The target is peroxiredoxin Rv2238c/MT2298, from Tissierellia.

Target sequence: MSIIEKGQKAPEFDLTNQRGDHIKLSDYKGKYVLLSWHPLAFTPVCTDQMRDLEANYGFFTDHNTEVLGMSVDPQPSKKVWAETLCLSNLNILSDFKPLGEVSKAYGVWQEHSGSSGRAVVLVGPDGTVLWSHKYEDSIKPDIEKIKEIVSQCK

Starting minibinder sequence: MSLERAVEILENAVDEAEENGEDPLELLRKVIAVILYVFRGDEDYEELREAAAEIYEEALYEEER

Predicted starting complex, target first:
């Protein structure tokens, strides 16, 4: 029900990105990982959310932080959407099969819509959650606030 | 994103739908909506909108044959 909190161990996952590559959380041991959930691809707020992350990808890289977009959309949809948005760096992962398994483990699943809510989780280098926030679906996460939080990590 | 790249994405969307087993018109509508949303306020917006309309009309014609 509630979003995963600071101090909890981040659940492992093995999901495909828009290109069909397998992306595991454990691949990023030693790095910070910013997990950014949205409800559904091809919608305006989700589009702006992903474009904010792509536009700031260099900032995250400079702060030893990997960034992953998350939703239940299947991999073929992620492929077309990523091409449409010209996502050169950002991986967007498909939590489709089993539907929403990862979003449920992180406490961001919305049963009424059959999709994840809008949420951000920052995972530290040892796999422990450092920060998390659940947004209303209509509210784009403030990219400058997220950058501030990341910049405060050591 | 350049106008040329945006038009290329639109032109490829029908082939992408067929490859994925999706309804070509439905996917094309979604891609058009996203691209026009991204281009809002761009000096090439109207040219892109016209190109998108032509691509959609061509796809509609092919479905009706």
């Amino acid at each position: 029900m509630s979003i995963i909190e600071k101090g909890q161990k981040a659940p492992e996952f093995d999901l495909t990105n828009q290109r069909g590559d397998h992306i595991k959380l454990s691949d990023y041991k030693g790095k910070y990982v910013l997990l950014s959930w949205h409800p559904l691809a091809f919608t305006p707020v989700c589009t702006d959310q992903m474009r904010d992350l792509e536009a700031n990808y260099g900032f995250f890289t400079d702060h030893n932080t990997e960034v992953l977009g998350m939703s239940v959309d299947p991999q073929p949809s992620k492929k077309v959407w990523a091409e449409t948005l010209c996502l050169s760096n950002l991986n967007i992962l498909s939590d489709f099969k089993p539907l929403g398994e990862v979003s449920k483990a992180y406490g961001v699943w919305q049963e009424h819509s059959g999709s994840s809510g809008r949420a951000v989780v920052l995972v530290g280098p040892d796999g422990t959650v450092l920060w998390s926030h659940k947004y209303e679906d209509s509210i784009k996460p403030d990219i400058e606030k997220i950058k501030e939080i990341v910049s405060q990590c050591k | 994103m350049s106008l040329e790249r945006a038009v290329e994405i639109l032109e490829n969307a029908v082939d992408e739908a067929e490859e994925n087993g999706e309804d070509p018109l439905e996917l094309l509508r979604k891609v058009i909506a996203v691209i026009l949303y991204v281009f809002r306020g761009d000096e090439d917006y109207e040219e892109l909108r016209e190109a998108a309309a032509e691509i959609y009309e061509e796809a509609l014609y092919e479905e009706e044959r």

Every structure here is predicted, and every statement about binding is inferred from those predictions, with nothing measured.

## Variant 1: N12->F

Our model estimates that N12->F, in helix 1 of the binder, boosts binding over the starting design. N12 has no consistent partner, whereas F12 lies against target K79, V80 and E83. Lysine and glutamate carry their charges on hydrocarbon stems, so together with valine they probably offer the ring a nonpolar surface. Binder R5 also trades its contact with target C86 for a salt bridge to E83. This variant becomes the template, the best design so far, on which new mutations are made.

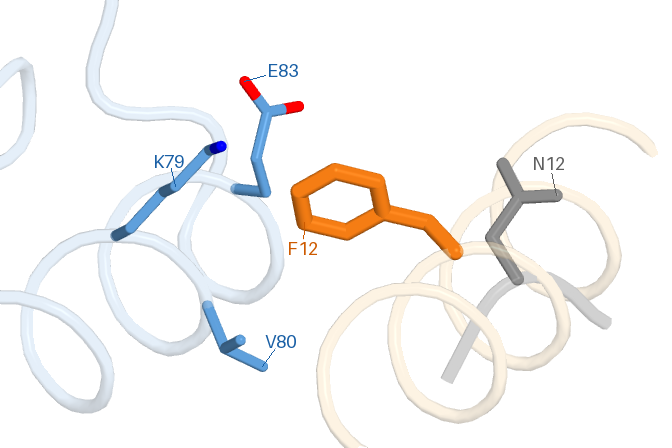
N12->F beside target K79, V80 and E83, with the old side chain in gray, the new one in orange and target residues in blue. The close-ups each come from a single predicted structure, whose polar contacts are dashed; a bond that most other predictions lack is treated as absent in the text.

## Variant 2: V34->T, I35->L and A53->E

Once V34->T, I35->L and A53->E are made, the binder is predicted to grip the target more tightly than the template does. In helix 2, T34 keeps valine's contact with target T84 but loses F42, while L35 meets T84 as isoleucine does. E53, in helix 3, has no lasting target contact, like the alanine it replaces. Binder M1 picks up target C86. These contacts do not clearly explain the gain, and no single mutation can take the credit. All three carry forward.

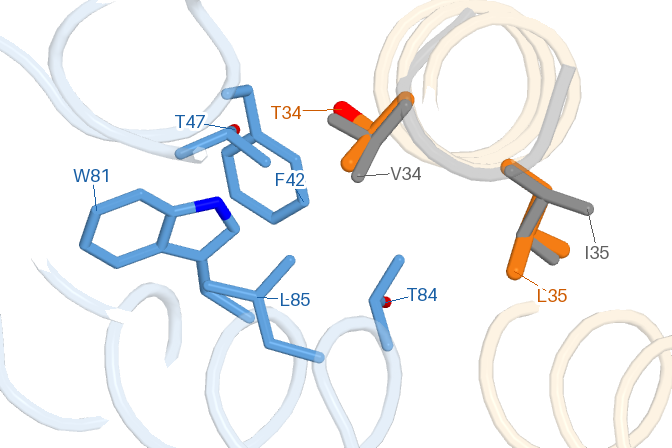
V34->T and I35->L with target F42, T47, W81, T84 and L85.

## Variant 3: V38->I

Engineered into the template, the V38->I mutation tightens predicted binding. Valine at this helix 2 position touches target R51, and isoleucine reaches T47 as well. The extra carbon probably fills space at the interface while preserving the branched, nonpolar character of the side chain. I38 joins the template.

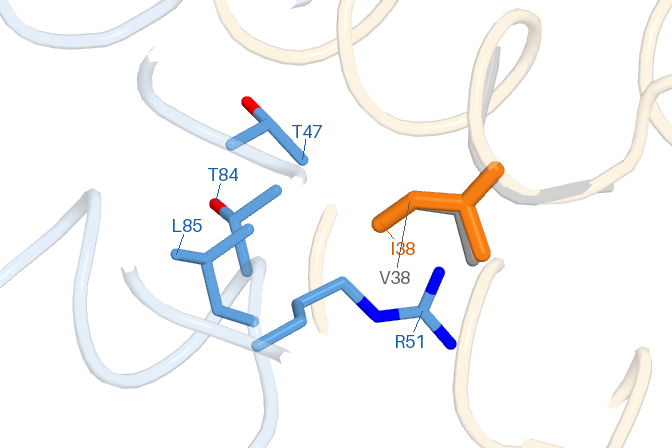
V38->I with target T47, R51, T84 and L85.

## Variant 4: E22->M

For E22->M, the computed verdict is a gain. E22, in a binder loop, only grazes target S77, whereas methionine rests against P76. A flexible, nonpolar chain plausibly suits the proline ring better than a charged one does. Elsewhere, binder T34 gains a hydrogen bond to the backbone of target F42, and binder I38 shifts from target T47 to T84. M22 is kept.

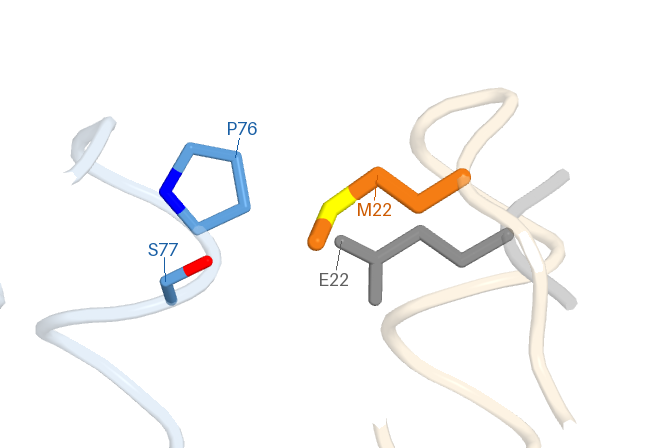
E22->M near target P76 and S77.

## Variant 5: K30->M

For the K30->M variant, predicted affinity declines. Both side chains sit against target F42 from helix 2, so the contacts do not explain the loss. Lysine's positive charge may contribute something that methionine cannot, perhaps an attraction to the aromatic ring. The template keeps K30.

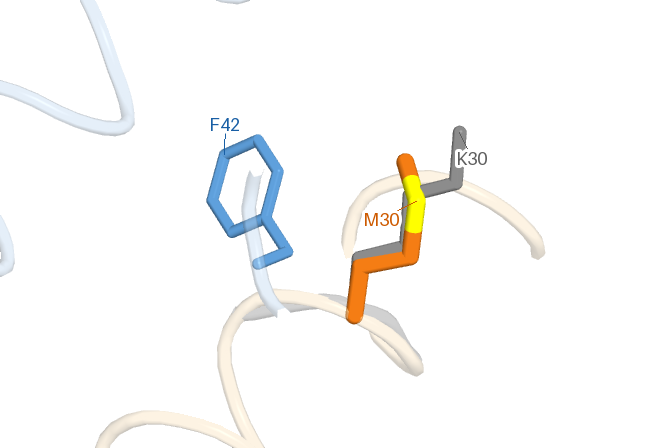
K30->M next to target F42.

## Variant 6: N20->G and M22->V

Our model estimates that N20->G with M22->V diminishes binding. In the template, N20 of helix 1 and M22 of the loop both lean on target P76. V22 still does, but G20 hardly reaches it. Binder L27 gains target S77, while binder I38 loses target R51. Shortening both residues may leave the proline less covered, and glycine may loosen the helix, but the effects cannot be separated. Neither mutation is kept.

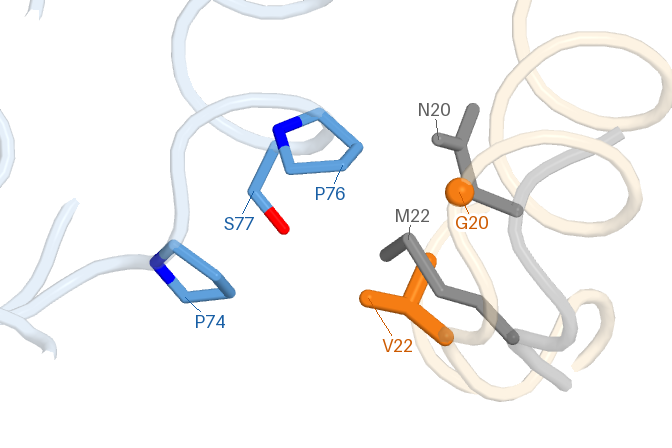
N20->G and M22->V with target P74, P76 and S77.

## Variant 7: M1->L and N20->Q

With M1->L and N20->Q in place, the binder is expected to hold the target about as tightly as the template does. At the binder's N-terminus, M1 touches target T84 and C86, while leucine retains only C86. Q20 preserves both the amide group and the contact with target P76, and binder I38 moves from target T84 to T47. Both substitutions are conservative, which may be why so little changes. The template stays as it is.

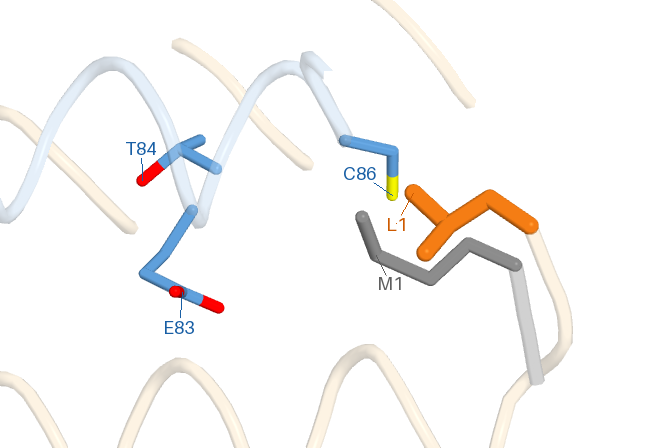
M1->L with target E83, T84 and C86.

## Variant 8: M1->I and R5->H

Built into the template, M1->I and R5->H loosen predicted binding. I1 keeps target C86, but both it and binder I38 lose target T84. In helix 1, R5 forms a salt bridge with target E83, whereas the shorter, mostly uncharged histidine merely brushes C86. The missing charge pair is a plausible cause, although R5->H is not tested alone. M1 and R5 remain.

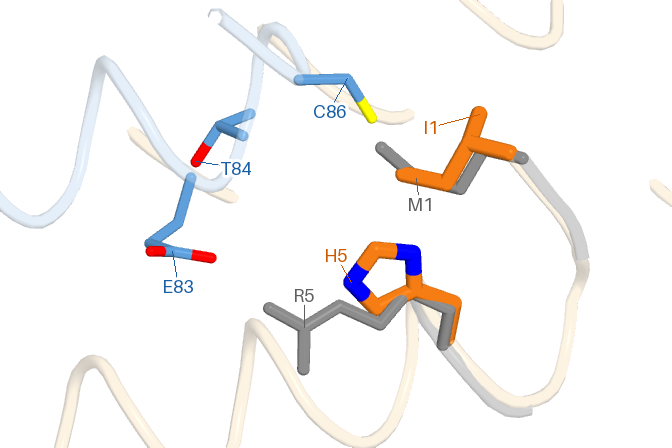
M1->I and R5->H with target E83, T84 and C86.

## Variant 9: V31->A and T34->A

The pair V31->A and T34->A comes out as a predicted gain. Both mutations shrink helix 2 side chains. V31 presses on target F42, whereas A31 only skims F42 and V80. A34 lies against target F42, giving up threonine's hydrogen bond to that residue's backbone and its contact with T84.

Meanwhile, binder A13, E16 and L27 gain contacts with target V80, P76 and S77, respectively. The pair may let both helices settle more snugly, which would show how packing elsewhere can outweigh a lost hydrogen bond. Both alanines enter the template.

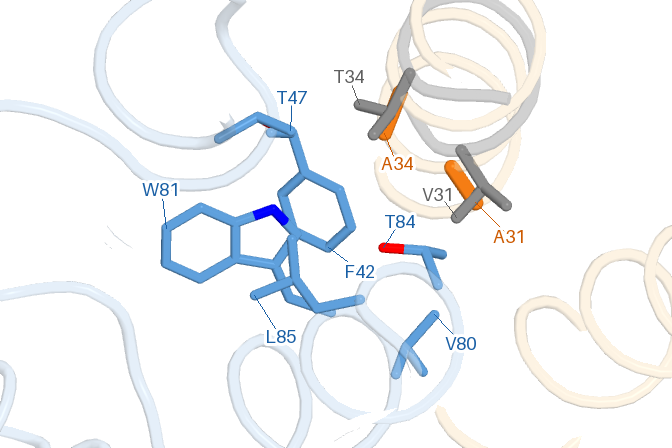
V31->A and T34->A with target F42, T47, V80, W81, T84 and L85.

## Variant 10: L27->F

For the L27->F variant, modelled affinity falls sharply. Leucine and phenylalanine at this helix 2 position touch the same target residues, F42, S77 and V80, so a change of partners is not the explanation. A space that fits leucine may simply be the wrong shape for a larger, rigid ring. L27 stays.

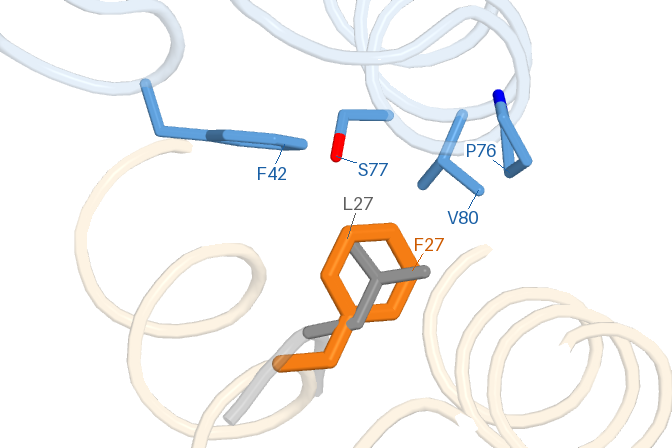
L27->F among target F42, P76, S77 and V80.

## Variant 11: I9->L and M22->F

Our model estimates that I9->L with M22->F greatly diminishes binding. In helix 1, L9 retains isoleucine's partners, target E83 and T84. F22 extends the loop's reach from target P76 to P74 and F96 as well, while binder I38 loses target T47. Touching more of the target evidently need not help. The ring may shift the binder, or leucine's different branching may fit poorly at position 9. Both mutations are dropped.

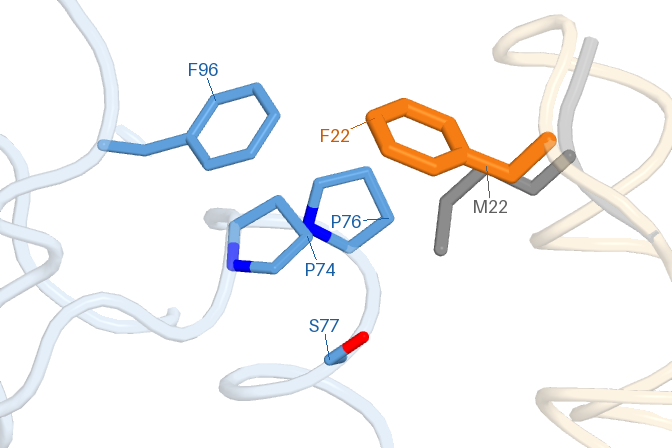
M22->F with target P74, P76, S77 and F96.

## Variant 12: A34->V

Once A34->V restores the starting residue, the binder is predicted to grip about as tightly as the template does. Valine keeps target F42 and adds W81 and T84, but binder I38 loses target T47 and T84, so the changes may cancel. With A31 present, position 34 apparently does not have to be as small as alanine. The template retains A34.

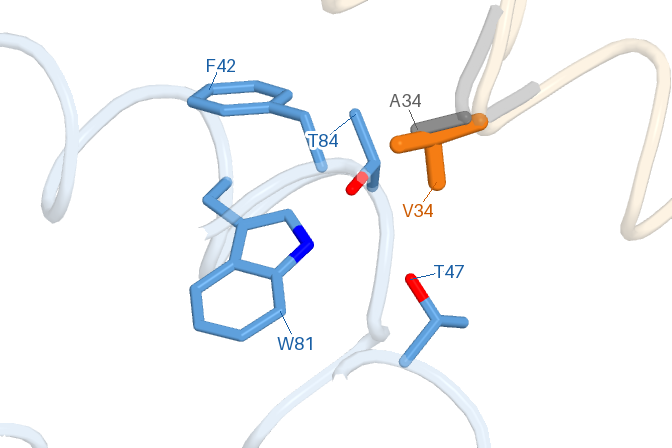
A34->V with target F42, T47, W81 and T84.

## Variant 13: M22->L

Introduced into the template, M22->L preserves predicted binding. Leucine covers target P76 as methionine does, suggesting that this loop position is served by a medium-sized aliphatic chain and has no special need for sulfur. M22 remains.

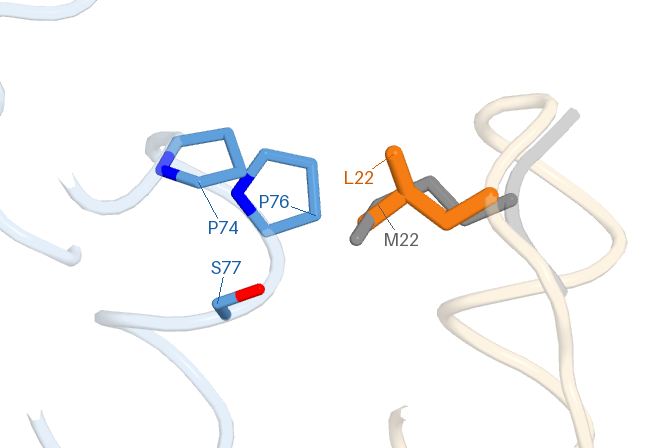
M22->L near target P74, P76 and S77.

## Variant 14: E16->V and A33->S

For E16->V with A33->S, the computed verdict is a gain. In helix 1, E16 lies against target P76, K79 and V80 and forms a salt bridge with K79. Valine keeps the same neighbors without the bridge. In helix 2, S33 makes slight contact with target F42, where A33 has no stable partner. A compact hydrophobic residue may suit the patch around target P76 and V80 better than a carboxylate, which is costly to pull out of water, though serine could also contribute. Both mutations carry forward.

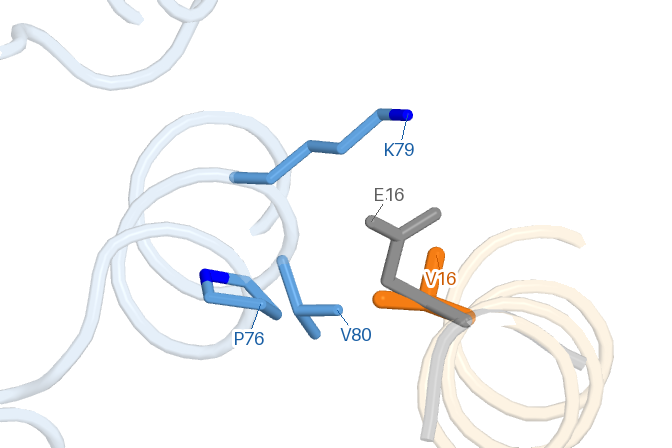
E16->V with target P76, K79 and V80.

## Variant 15: I9->K and F12->W

For the variant with I9->K and F12->W, predicted affinity drops steeply. K9 loses isoleucine's contact with target T84 and forms a salt bridge to E83, while binder R5 loses its own bridge to that glutamate. W12 keeps phenylalanine's partners, target K79, V80 and E83, and binder I38 gains target R51 and L85. Lysine may sacrifice nonpolar packing just to replace an existing charge pair, and tryptophan may be too bulky. The template is unchanged.

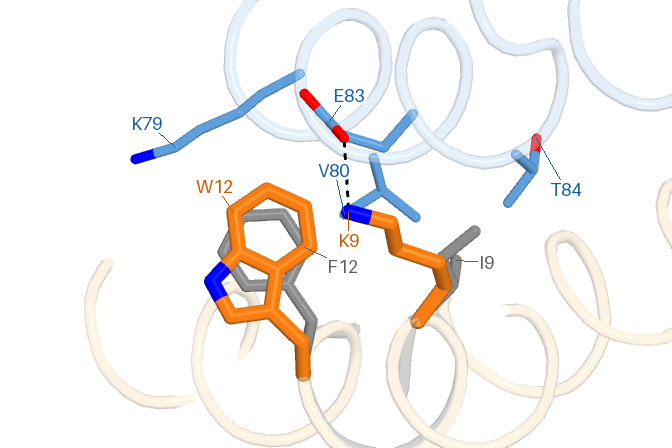
I9->K and F12->W with target K79, V80, E83 and T84.

## Variant 16: I9->R and K30->W

Our model estimates that I9->R with K30->W weakens binding severely. R9 engages target E83 through packing, a salt bridge and a hydrogen bond to its backbone, but it lets go of T84, and the bridge from binder R5 again disappears. W30 keeps target F42 and adds T43, and binder I38 gains target R51. Competition for E83, removal of the lysine at binder position 30, or both could account for the loss. Neither mutation is adopted.

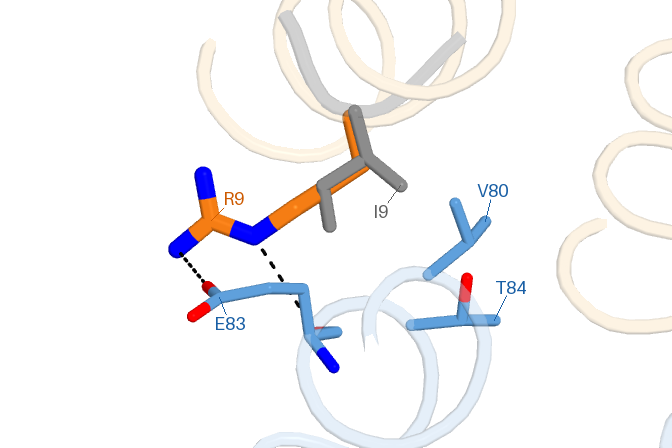
I9->R with target V80, E83 and T84.

## Variant 17: K30->M

Engineered into the current template, K30->M greatly loosens predicted binding. As in variant 5, methionine still touches target F42. This time, however, binder M1 also loses target C86 and binder I9 loses target T84, suggesting that the lysine helps position the binder as a whole. K30 is retained.

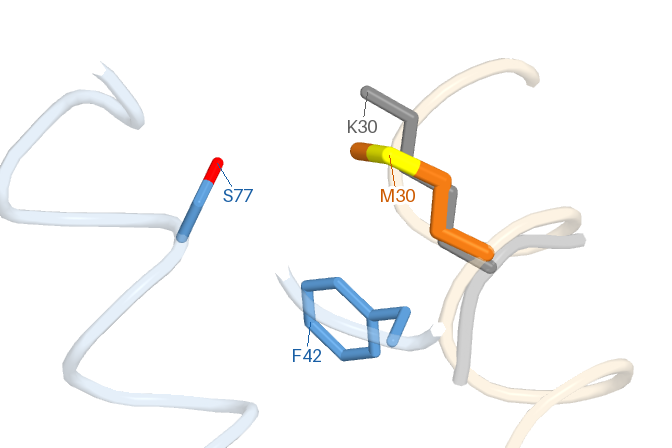
K30->M with target F42 and S77.

## The best design

Variant 14 is the best design overall, with a confidently modelled interface and far better predicted binding than the start. It carries N12->F, E16->V, E22->M, V31->A, A33->S, V34->A (by way of threonine), I35->L, V38->I and A53->E.

Final sequence: MSLERAVEILEFAVDVAEENGMDPLELLRKAISALLYIFRGDEDYEELREAAEEIYEEALYEEER

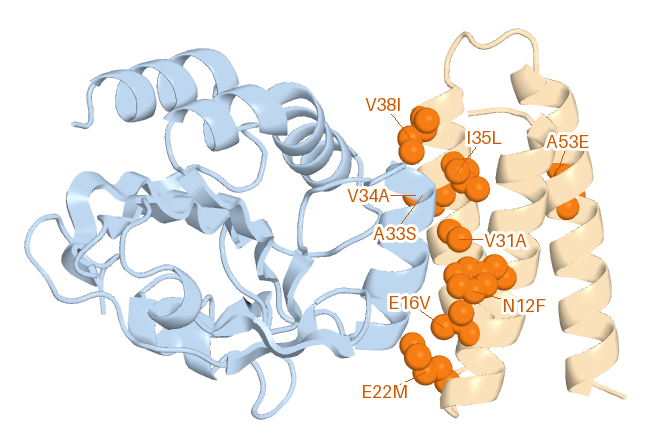
The final complex, with the target in pale blue, the binder in pale orange and side chains that differ from the start as orange spheres.

## What this target wants

The predictions favor a mostly nonpolar face against the target helix running from P76 to T84. Binder I9, F12, A13, V16, M22, L27 and L35 supply it, with N20 beside target P76 and M1 reaching target T84 and C86. Single mutations support phenylalanine at binder position 12, methionine or leucine at 22, and isoleucine at 38, which spans target T47 and T84.

Around target F42, the predictions favor leucine at binder position 27, lysine at 30, and alanine or valine at 34 alongside A31. The polar links are the salt bridge from binder R5 to target E83 and the hydrogen bond from binder Y37 to target D48. Y37 also covers target P44 and T47, but its importance is untested.

The clearest changes to avoid are phenylalanine at binder position 27 and methionine at 30. Replacing binder R5 or I9, shortening positions 20 and 22 together, or placing bulkier aromatics at 12, 22 or 30 also looks unfavorable, though that evidence comes only from paired mutations. Overall, the predictions appear to reward side chains that fit the available surface more than added bulk or new salt bridges.